The target is a gene transfer agent family protein from Hyphomicrobiales, and the sequence shown may be one domain of it.

Target: MTAIKSPVHRAFFGDKDYDFSLAPELIDELERLTGCGVGKLCKRFFAGDFGFREVLNIIRLGLIGGGETPKAAASLVAAYGERRPIMETYPLAVAILETLALGKATNTEEEG

Starting binder, a 77-residue minibinder and the first parent: SLEEKAARVIRRIDFIERLMRRIERRIRQIRESGDDSEEAAFRIKELESNLKFLVRRYEILMRLLERYRRRIAEEQQ

In silico complex, binder last:
């Protein structure tokens, strides 16, 4: 029996492709920041019910889980997320949550 | 209920379609602007990455809606 790896979403954001992943400790932080359980958060986001800060926090924490330092993740969100129309940031946040909820980010870990 | 589930999926599909159309318009706008900068190229790549996800999500939601509609029809038999 092997350890289950956190799912990863890879997408172009700002200046290159980045990996986005929400490991358990980052899920804990996301729930604290949003005041919303991650299951309910996913349900809301798939229904188009989201907050501006929630979108940015998902992206920032996803970058951290994907390998960026917290300082680098914050800088990337400030440079490429905070000043963008919500339509350009929301799809990425949904993709990160979908990967967490469904675990279909990679072909090597998930057979559905 | 199945009807409520289908209605939620319909609203999600409508929202995704609106996002896809906005992103497609933005890509077209940048391409038609003649802006050859690296920043413009990166913006298009980012938008295309988002569009690819939305198209996949749209297809998944359409298949889900089809399943709900079949189950609703079966219940009405």
């Amino acid at each position: 029996m092997t350890a289950i790896k956190s799912p990863v979403h890879r997408a172009f954001f700002g200046d290159k492709d980045y990996d986005f992943s929400l490991a358990p400790e980052l899920i804990d932080e996301l729930e604290r920041l949003t005041g919303c359980g991650v299951g309910k958060l996913c349900k809301r986001f798939f229904a188009g019910d989201f907050g501006f800060r929630e979108v940015l926090n998902i992206i920032r924490l996803g970058l951290i889980g994907g390998g960026e330092t917290p300082k680098a993740a914050a800088s990337l969100v400030a440079a490429y997320g905070e000043r963008r129309p919500i339509m350009e940031t929301y799809p990425l946040a949904v993709a990160i949550l979908e990967t967490l909820a469904l675990g279909k980010a990679t072909n090597t870990e998930e057979e559905g | 209920s199945l009807e409520e589930k289908a209605a939620r999926v319909i609203r999600r599909i409508d929202f995704i379609e609106r996002l896809m159309r906005r992103i497609e318009r933005r890509i077209r706008q940048i391409r038609e602007s003649g802006d050859d900068s690296e920043e413009a190229a990166f913006r298009i790549k980012e938008l295309e990455s988002n569009l690819k996800f939305l198209v996949r999500r749209y297809e998944i939601l359409m298949r889900l809606l089809e399943r709900y509609r079949r189950r609703i029809a079966e219940e009405q038999q």

Every structure here is a model, and every verdict on binding is a prediction derived from scoring the modeled interface, not a measurement.

The first mutant carries methionine in place of Leu19. Leu19 sits on the binder's helix 1 and rests against the target's Met87 and Tyr90. The mutant underperforms the parent in silico, so the parent stays as it is. Met19 keeps both neighbors and adds the target's Pro91, while the binder's Arg57 loses its contact with target Phe46. That loss may contribute, but the contacts don't fully explain the result.

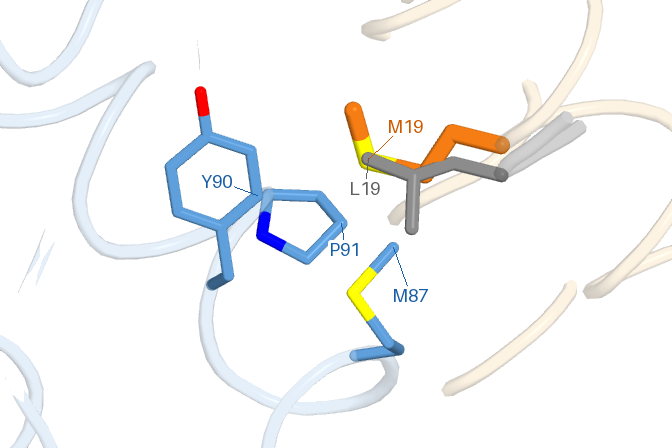
Leucine to methionine at binder position 19, with target Met87, Tyr90 and Pro91; the old side chain is gray, the new one orange and the target's residues blue. These views use one predicted model apiece and draw its polar contacts as dashes; only those that persist from model to model count as bonds in the text.

Next comes glycine in place of Lys45. This lysine is on the binder's helix 2, where it lies against the target's Phe12. The edit is predicted to be strongly deleterious, and the parent is kept. The model can't settle on a reliable placement for this mutant, so its contacts can't be read. Glycine has no side chain to cover Phe12 and tends to loosen a helix, which probably both count against it.

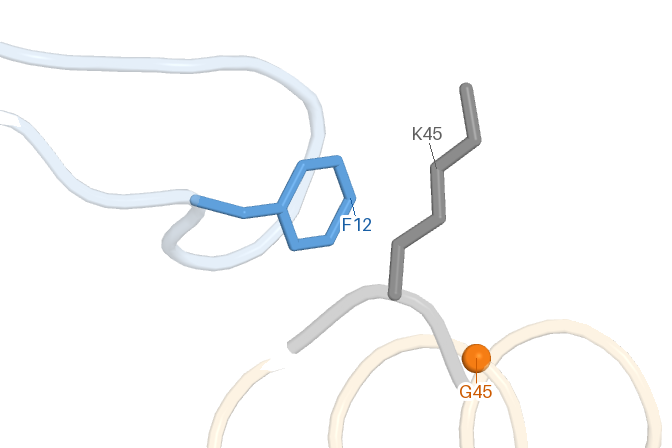
Lysine to glycine at binder position 45, beside target Phe12.

The next mutant has tryptophan in place of Arg43. On helix 2, Arg43 lies against the target's Arg84, a like charge, and forms a salt bridge with the target's Glu88. The mutant is predicted to bind far worse than the parent and is dropped. Again the complex has no trustworthy placement. Tryptophan is bulky and can't pair its charge with Glu88, a likely handicap at this charged spot.

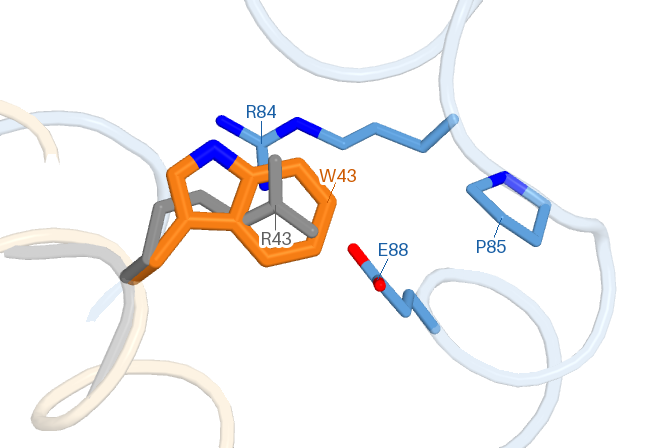
Arginine to tryptophan at binder position 43, laid onto the earlier design's pose, with target Arg84, Pro85 and Glu88.

Serine in place of Arg57 is the next edit. Further along helix 2, Arg57 touches the target's Phe46 and forms a salt bridge with the target's Glu98. In silico the mutant underperforms the parent, which remains in use. Ser57 still reaches Glu98, but through a hydrogen bond. Nearby, the binder's Phe15 gains target Phe46, Ile23 gains Pro91 and Phe53 gains His9, while Leu19 loses Met87, Leu47 loses Glu88 and Asn50 loses its hydrogen bond to the Glu88 backbone. Swapping a charge pair for a neutral, shorter side chain is the likely cost.

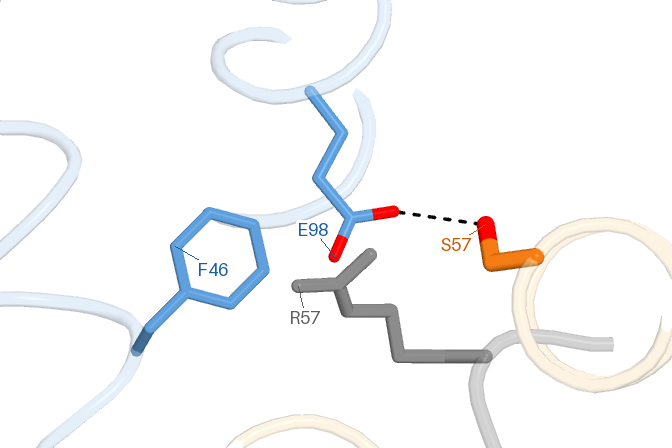
Arginine to serine at binder position 57, with target Phe46 and Glu98.

Then asparagine goes in place of Phe42. Phe42 is near the start of helix 2, against the target's Phe12 and Asp15. The mutant outperforms the parent in silico and becomes the new parent. Asn42 still touches Phe12 but no longer Asp15. A smaller, polar side chain may simply be more at ease than a greasy ring beside an acidic residue.

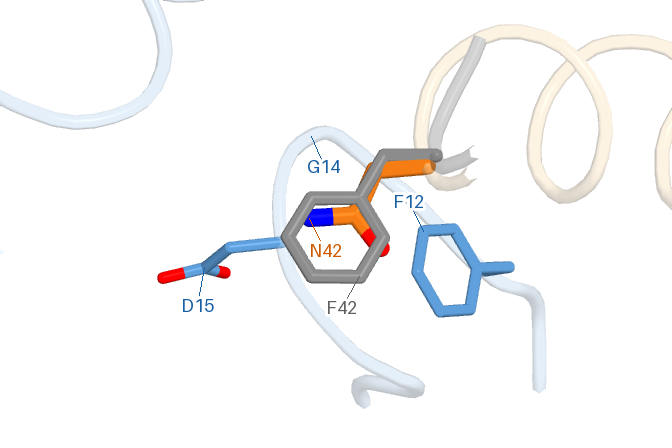
Phenylalanine to asparagine at binder position 42, with target Phe12, Gly14 and Asp15.

Position 43 returns with lysine in place of Arg43, which still lies against target Arg84 and pairs with target Glu88. Although the positive charge is kept, the mutant is predicted to bind far worse, and the parent stands. Lys43 only grazes Arg84 and Glu88. The binder's Glu46 picks up a salt bridge with Arg84, while its Arg22 loses one with Glu88. Positive charge alone seems not to be enough here; the side chain must also make firm contact.

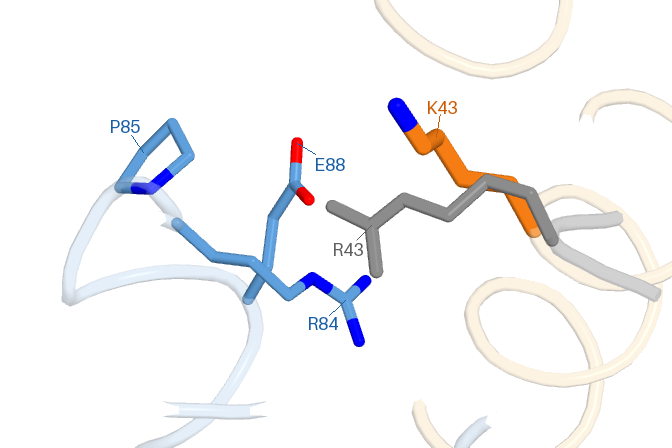
Arginine to lysine at binder position 43, with target Arg84, Pro85 and Glu88.

Another mutant at the same site has histidine in place of Arg43, giving up the same contacts with target Arg84 and Glu88. This edit is predicted to be neutral, and the parent is retained. His43 hydrogen-bonds to both Arg84 and Glu88 and still lies against Arg84, though the binder's Arg22 again loses its salt bridge with Glu88. A polar aromatic ring that engages both target residues can apparently stand in for arginine.

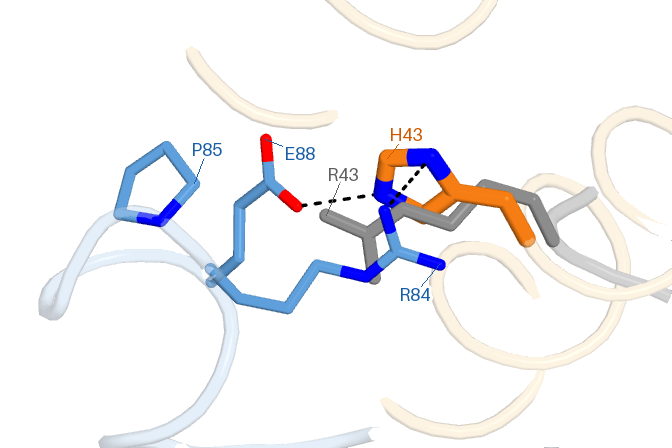
Arginine to histidine at binder position 43, with target Arg84, Pro85 and Glu88.

Glutamate in place of Arg63 reverses a charge on the later part of helix 2, where Arg63 has no lasting contact with the target. The edit is predicted to be neutral, and the parent doesn't change. Glu63 makes no lasting contact either, so the reversal probably has little at the interface to act on.

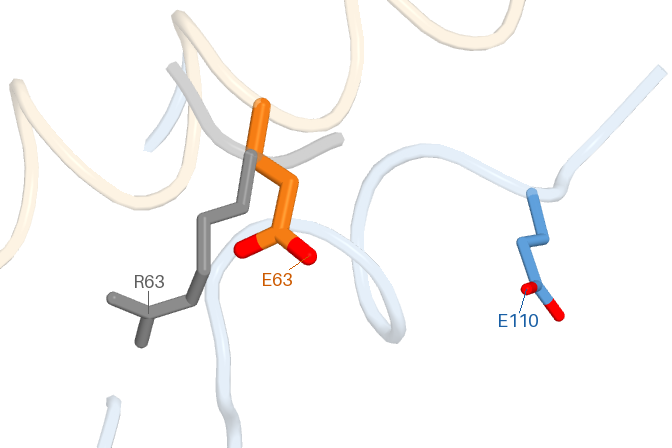
Arginine to glutamate at binder position 63, with target Glu110.

The next mutant has alanine in place of Ile60, also on helix 2, where the isoleucine just brushes the target's Thr106. It is predicted to bind better than the parent and takes its place, so the parent now carries Asn42 and Ala60. Ala60 has no steady contact with the target. The contacts don't explain the gain; trimming an oily side chain that does little at the interface may cost nothing, but that alone doesn't account for an improvement.

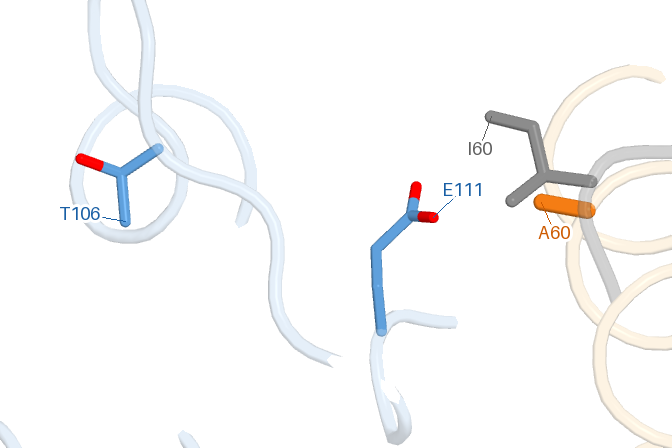
Isoleucine to alanine at binder position 60, with target Thr106 and Glu111.

Glycine in place of Phe15 comes next. On helix 1, Phe15 lies against the target's Gly48, Met87 and Tyr90. The mutant underperforms in silico, and the parent is kept. Gly15 touches nothing steadily. Elsewhere, the binder's Arg43 gives up its salt bridge with Glu88 and hydrogen-bonds to the backbone of target Gly14, while Glu46 gains a salt bridge with Arg84. Those polar gains don't seem to repay the lost aromatic surface.

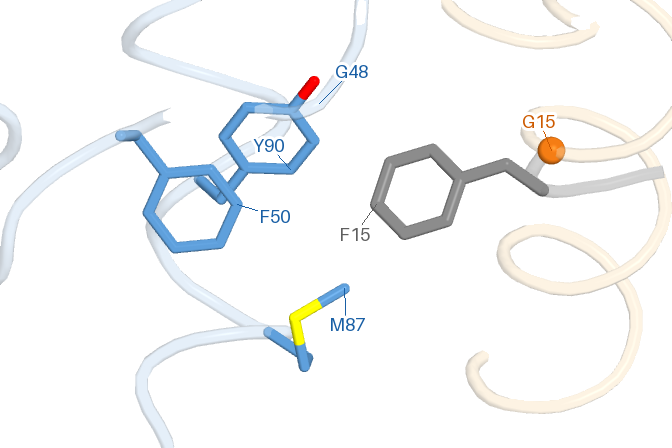
Phenylalanine to glycine at binder position 15, with target Gly48, Phe50, Met87 and Tyr90.

A second charge reversal puts glutamate in place of Arg67, further along helix 2 and also without steady target contact. Once more the edit is predicted to be neutral, leaving the parent as it is. Glu67 doesn't engage the target either, which fits a position outside the working interface.

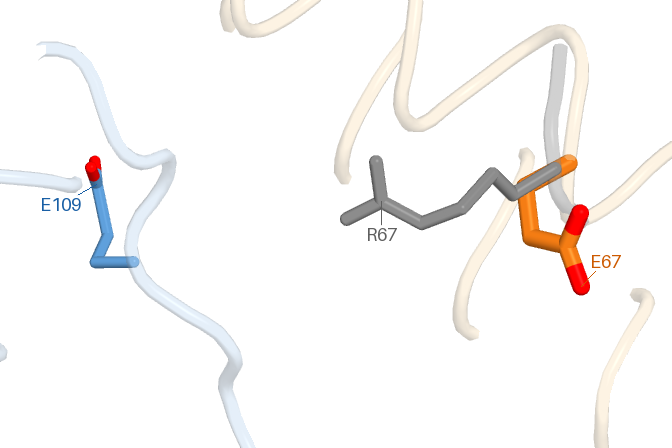
Arginine to glutamate at binder position 67, with target Glu109.

Position 42 is edited again, with arginine in place of Asn42, the residue that touches target Phe12. The mutant is predicted to bind far worse and isn't carried forward. Arg42 reaches both Phe12 and Asp15, yet the binder's Glu46 loses its hydrogen bond to the backbone of target Gly14. More contact doesn't mean a better prediction here; a long, charged side chain may be too large for this spot.

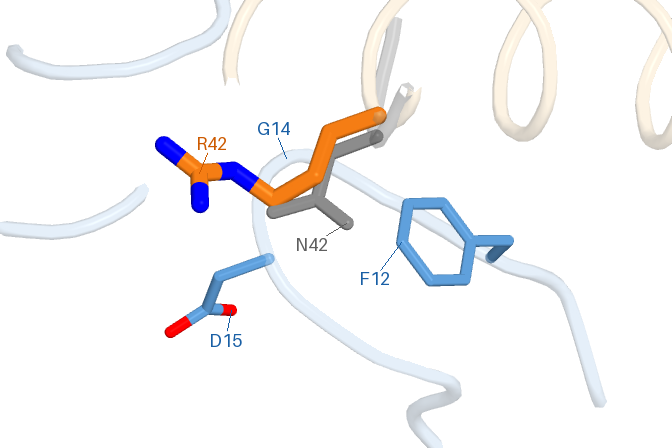
Asparagine to arginine at binder position 42, with target Phe12, Gly14 and Asp15.

Now glutamine goes in place of Arg43, which in the parent still lies against target Arg84 and pairs with target Glu88. The edit is predicted to be strongly deleterious, so Arg43 stays. Gln43 just skims Arg84 and no longer meets Glu88, though the binder's Glu46 gains a salt bridge with Arg84. An uncharged side chain that misses Glu88 likely gives up too much.

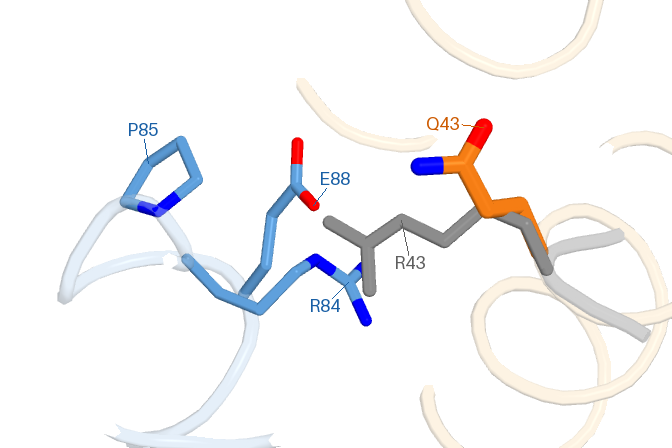
Arginine to glutamine at binder position 43, with target Arg84, Pro85 and Glu88.

The following mutant has leucine in place of Ser49. Midway along helix 2, Ser49 lies against the target's Phe12, and its side chain hydrogen-bonds to that residue's backbone. In silico the mutant underperforms the parent by a wide margin and is set aside. Leu49 covers target Ala11 and Phe12, and the binder's Arg12 gains target Ala47. Leucine's side chain can't hydrogen-bond, so the lost polar link is the likely problem.

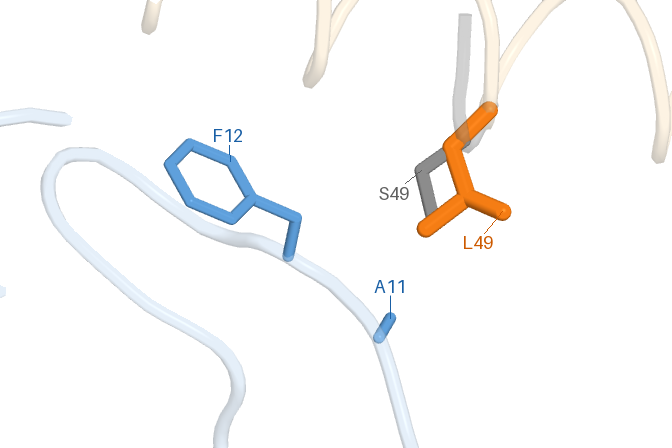
Serine to leucine at binder position 49, with target Ala11 and Phe12.

Proline in place of Leu47 follows, again on helix 2, where Leu47 rests against the target's Glu88. The mutant is predicted to bind far worse, and the parent holds. Pro47 has no steady contact, and the whole pose moves: the binder's Phe15 gains Phe46 but loses Met87, Arg22 trades its salt bridge with Glu88 for contact with Met87, Ile23 gains Pro91 and Leu19 loses Met87. Proline disrupts helices, so the damage probably goes beyond one side chain.

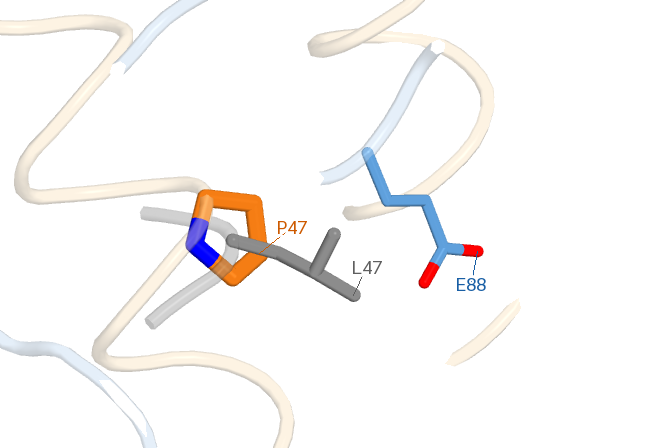
Leucine to proline at binder position 47, with target Glu88.

The next edit is serine in place of Glu46. On helix 2, Glu46 lies against the target's Phe12 and Phe13 and hydrogen-bonds to the backbone of target Gly14. The mutant outperforms the parent in silico and replaces it. Ser46 touches Phe12 and hydrogen-bonds to its backbone. The pose shifts too: the binder's Arg12 gains Phe46 and a salt bridge with Glu98, and Phe15 gains Phe46 but loses Met87, while Arg22 loses its salt bridge with Glu88 and Asn50 its hydrogen bond to the Glu88 backbone. A small polar side chain may suit this spot, but its share can't be separated from the shift.

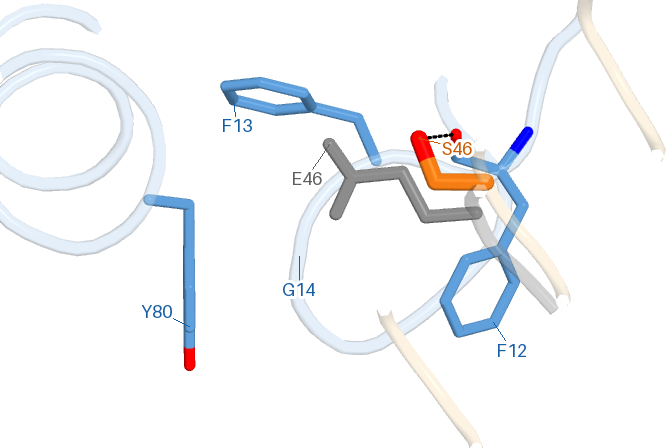
Glutamate to serine at binder position 46, with target Phe12, Phe13, Gly14 and Tyr80.

This last parent is the best design overall. It carries Asn42, Ser46 and Ala60, and is predicted to bind far better than the starting binder.

Final binder: SLEEKAARVIRRIDFIERLMRRIERRIRQIRESGDDSEEAANRIKSLESNLKFLVRRYEALMRLLERYRRRIAEEQQ

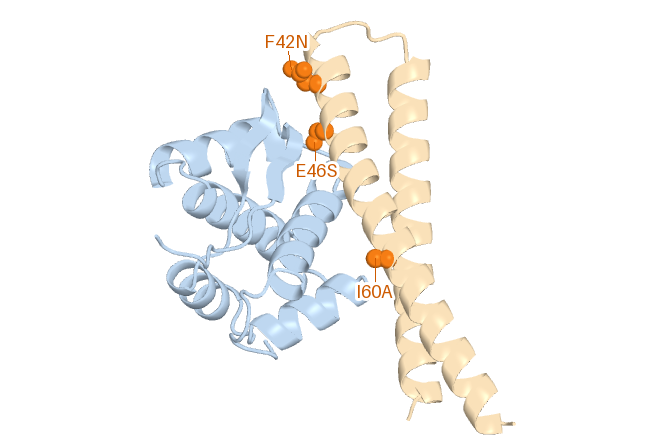
The whole final complex, with the target pale blue, the binder pale orange and the side chains that differ from the start as orange spheres.

The predictions favor a binder that treats this target as two kinds of surface. Around target Met87, Tyr90 and Pro91, helix 1 should offer hydrophobic side chains: an aromatic ring at position 15 is favored over glycine, and leucine at 19 over methionine. Around target Phe12, helix 2 does better with modest polar groups. Asparagine at 42 is favored over both phenylalanine and arginine, and serine at 49 over leucine. Serine at 46 is favored over glutamate, though a shift in pose came with it. Lysine at 45 is worth keeping over glycine, the only alternative tried.

The charged patch is more exacting. Position 43 needs a side chain that firmly engages both target Arg84 and Glu88: arginine does, histidine is predicted to match it, and lysine, glutamine and tryptophan fall far behind. At 57, arginine's salt bridge with target Glu98 is favored over serine's hydrogen bond. Arg12 and Arg26 also pair with target acids in the final model, but neither was varied, so their worth is untested.

What to avoid is proline at 47, within helix 2, and a greasy side chain where serine 49 meets the Phe12 backbone. Positions 63 and 67 tolerate a charge reversal and offer little leverage. Alanine at 60 is predicted to help, for reasons the contacts don't show.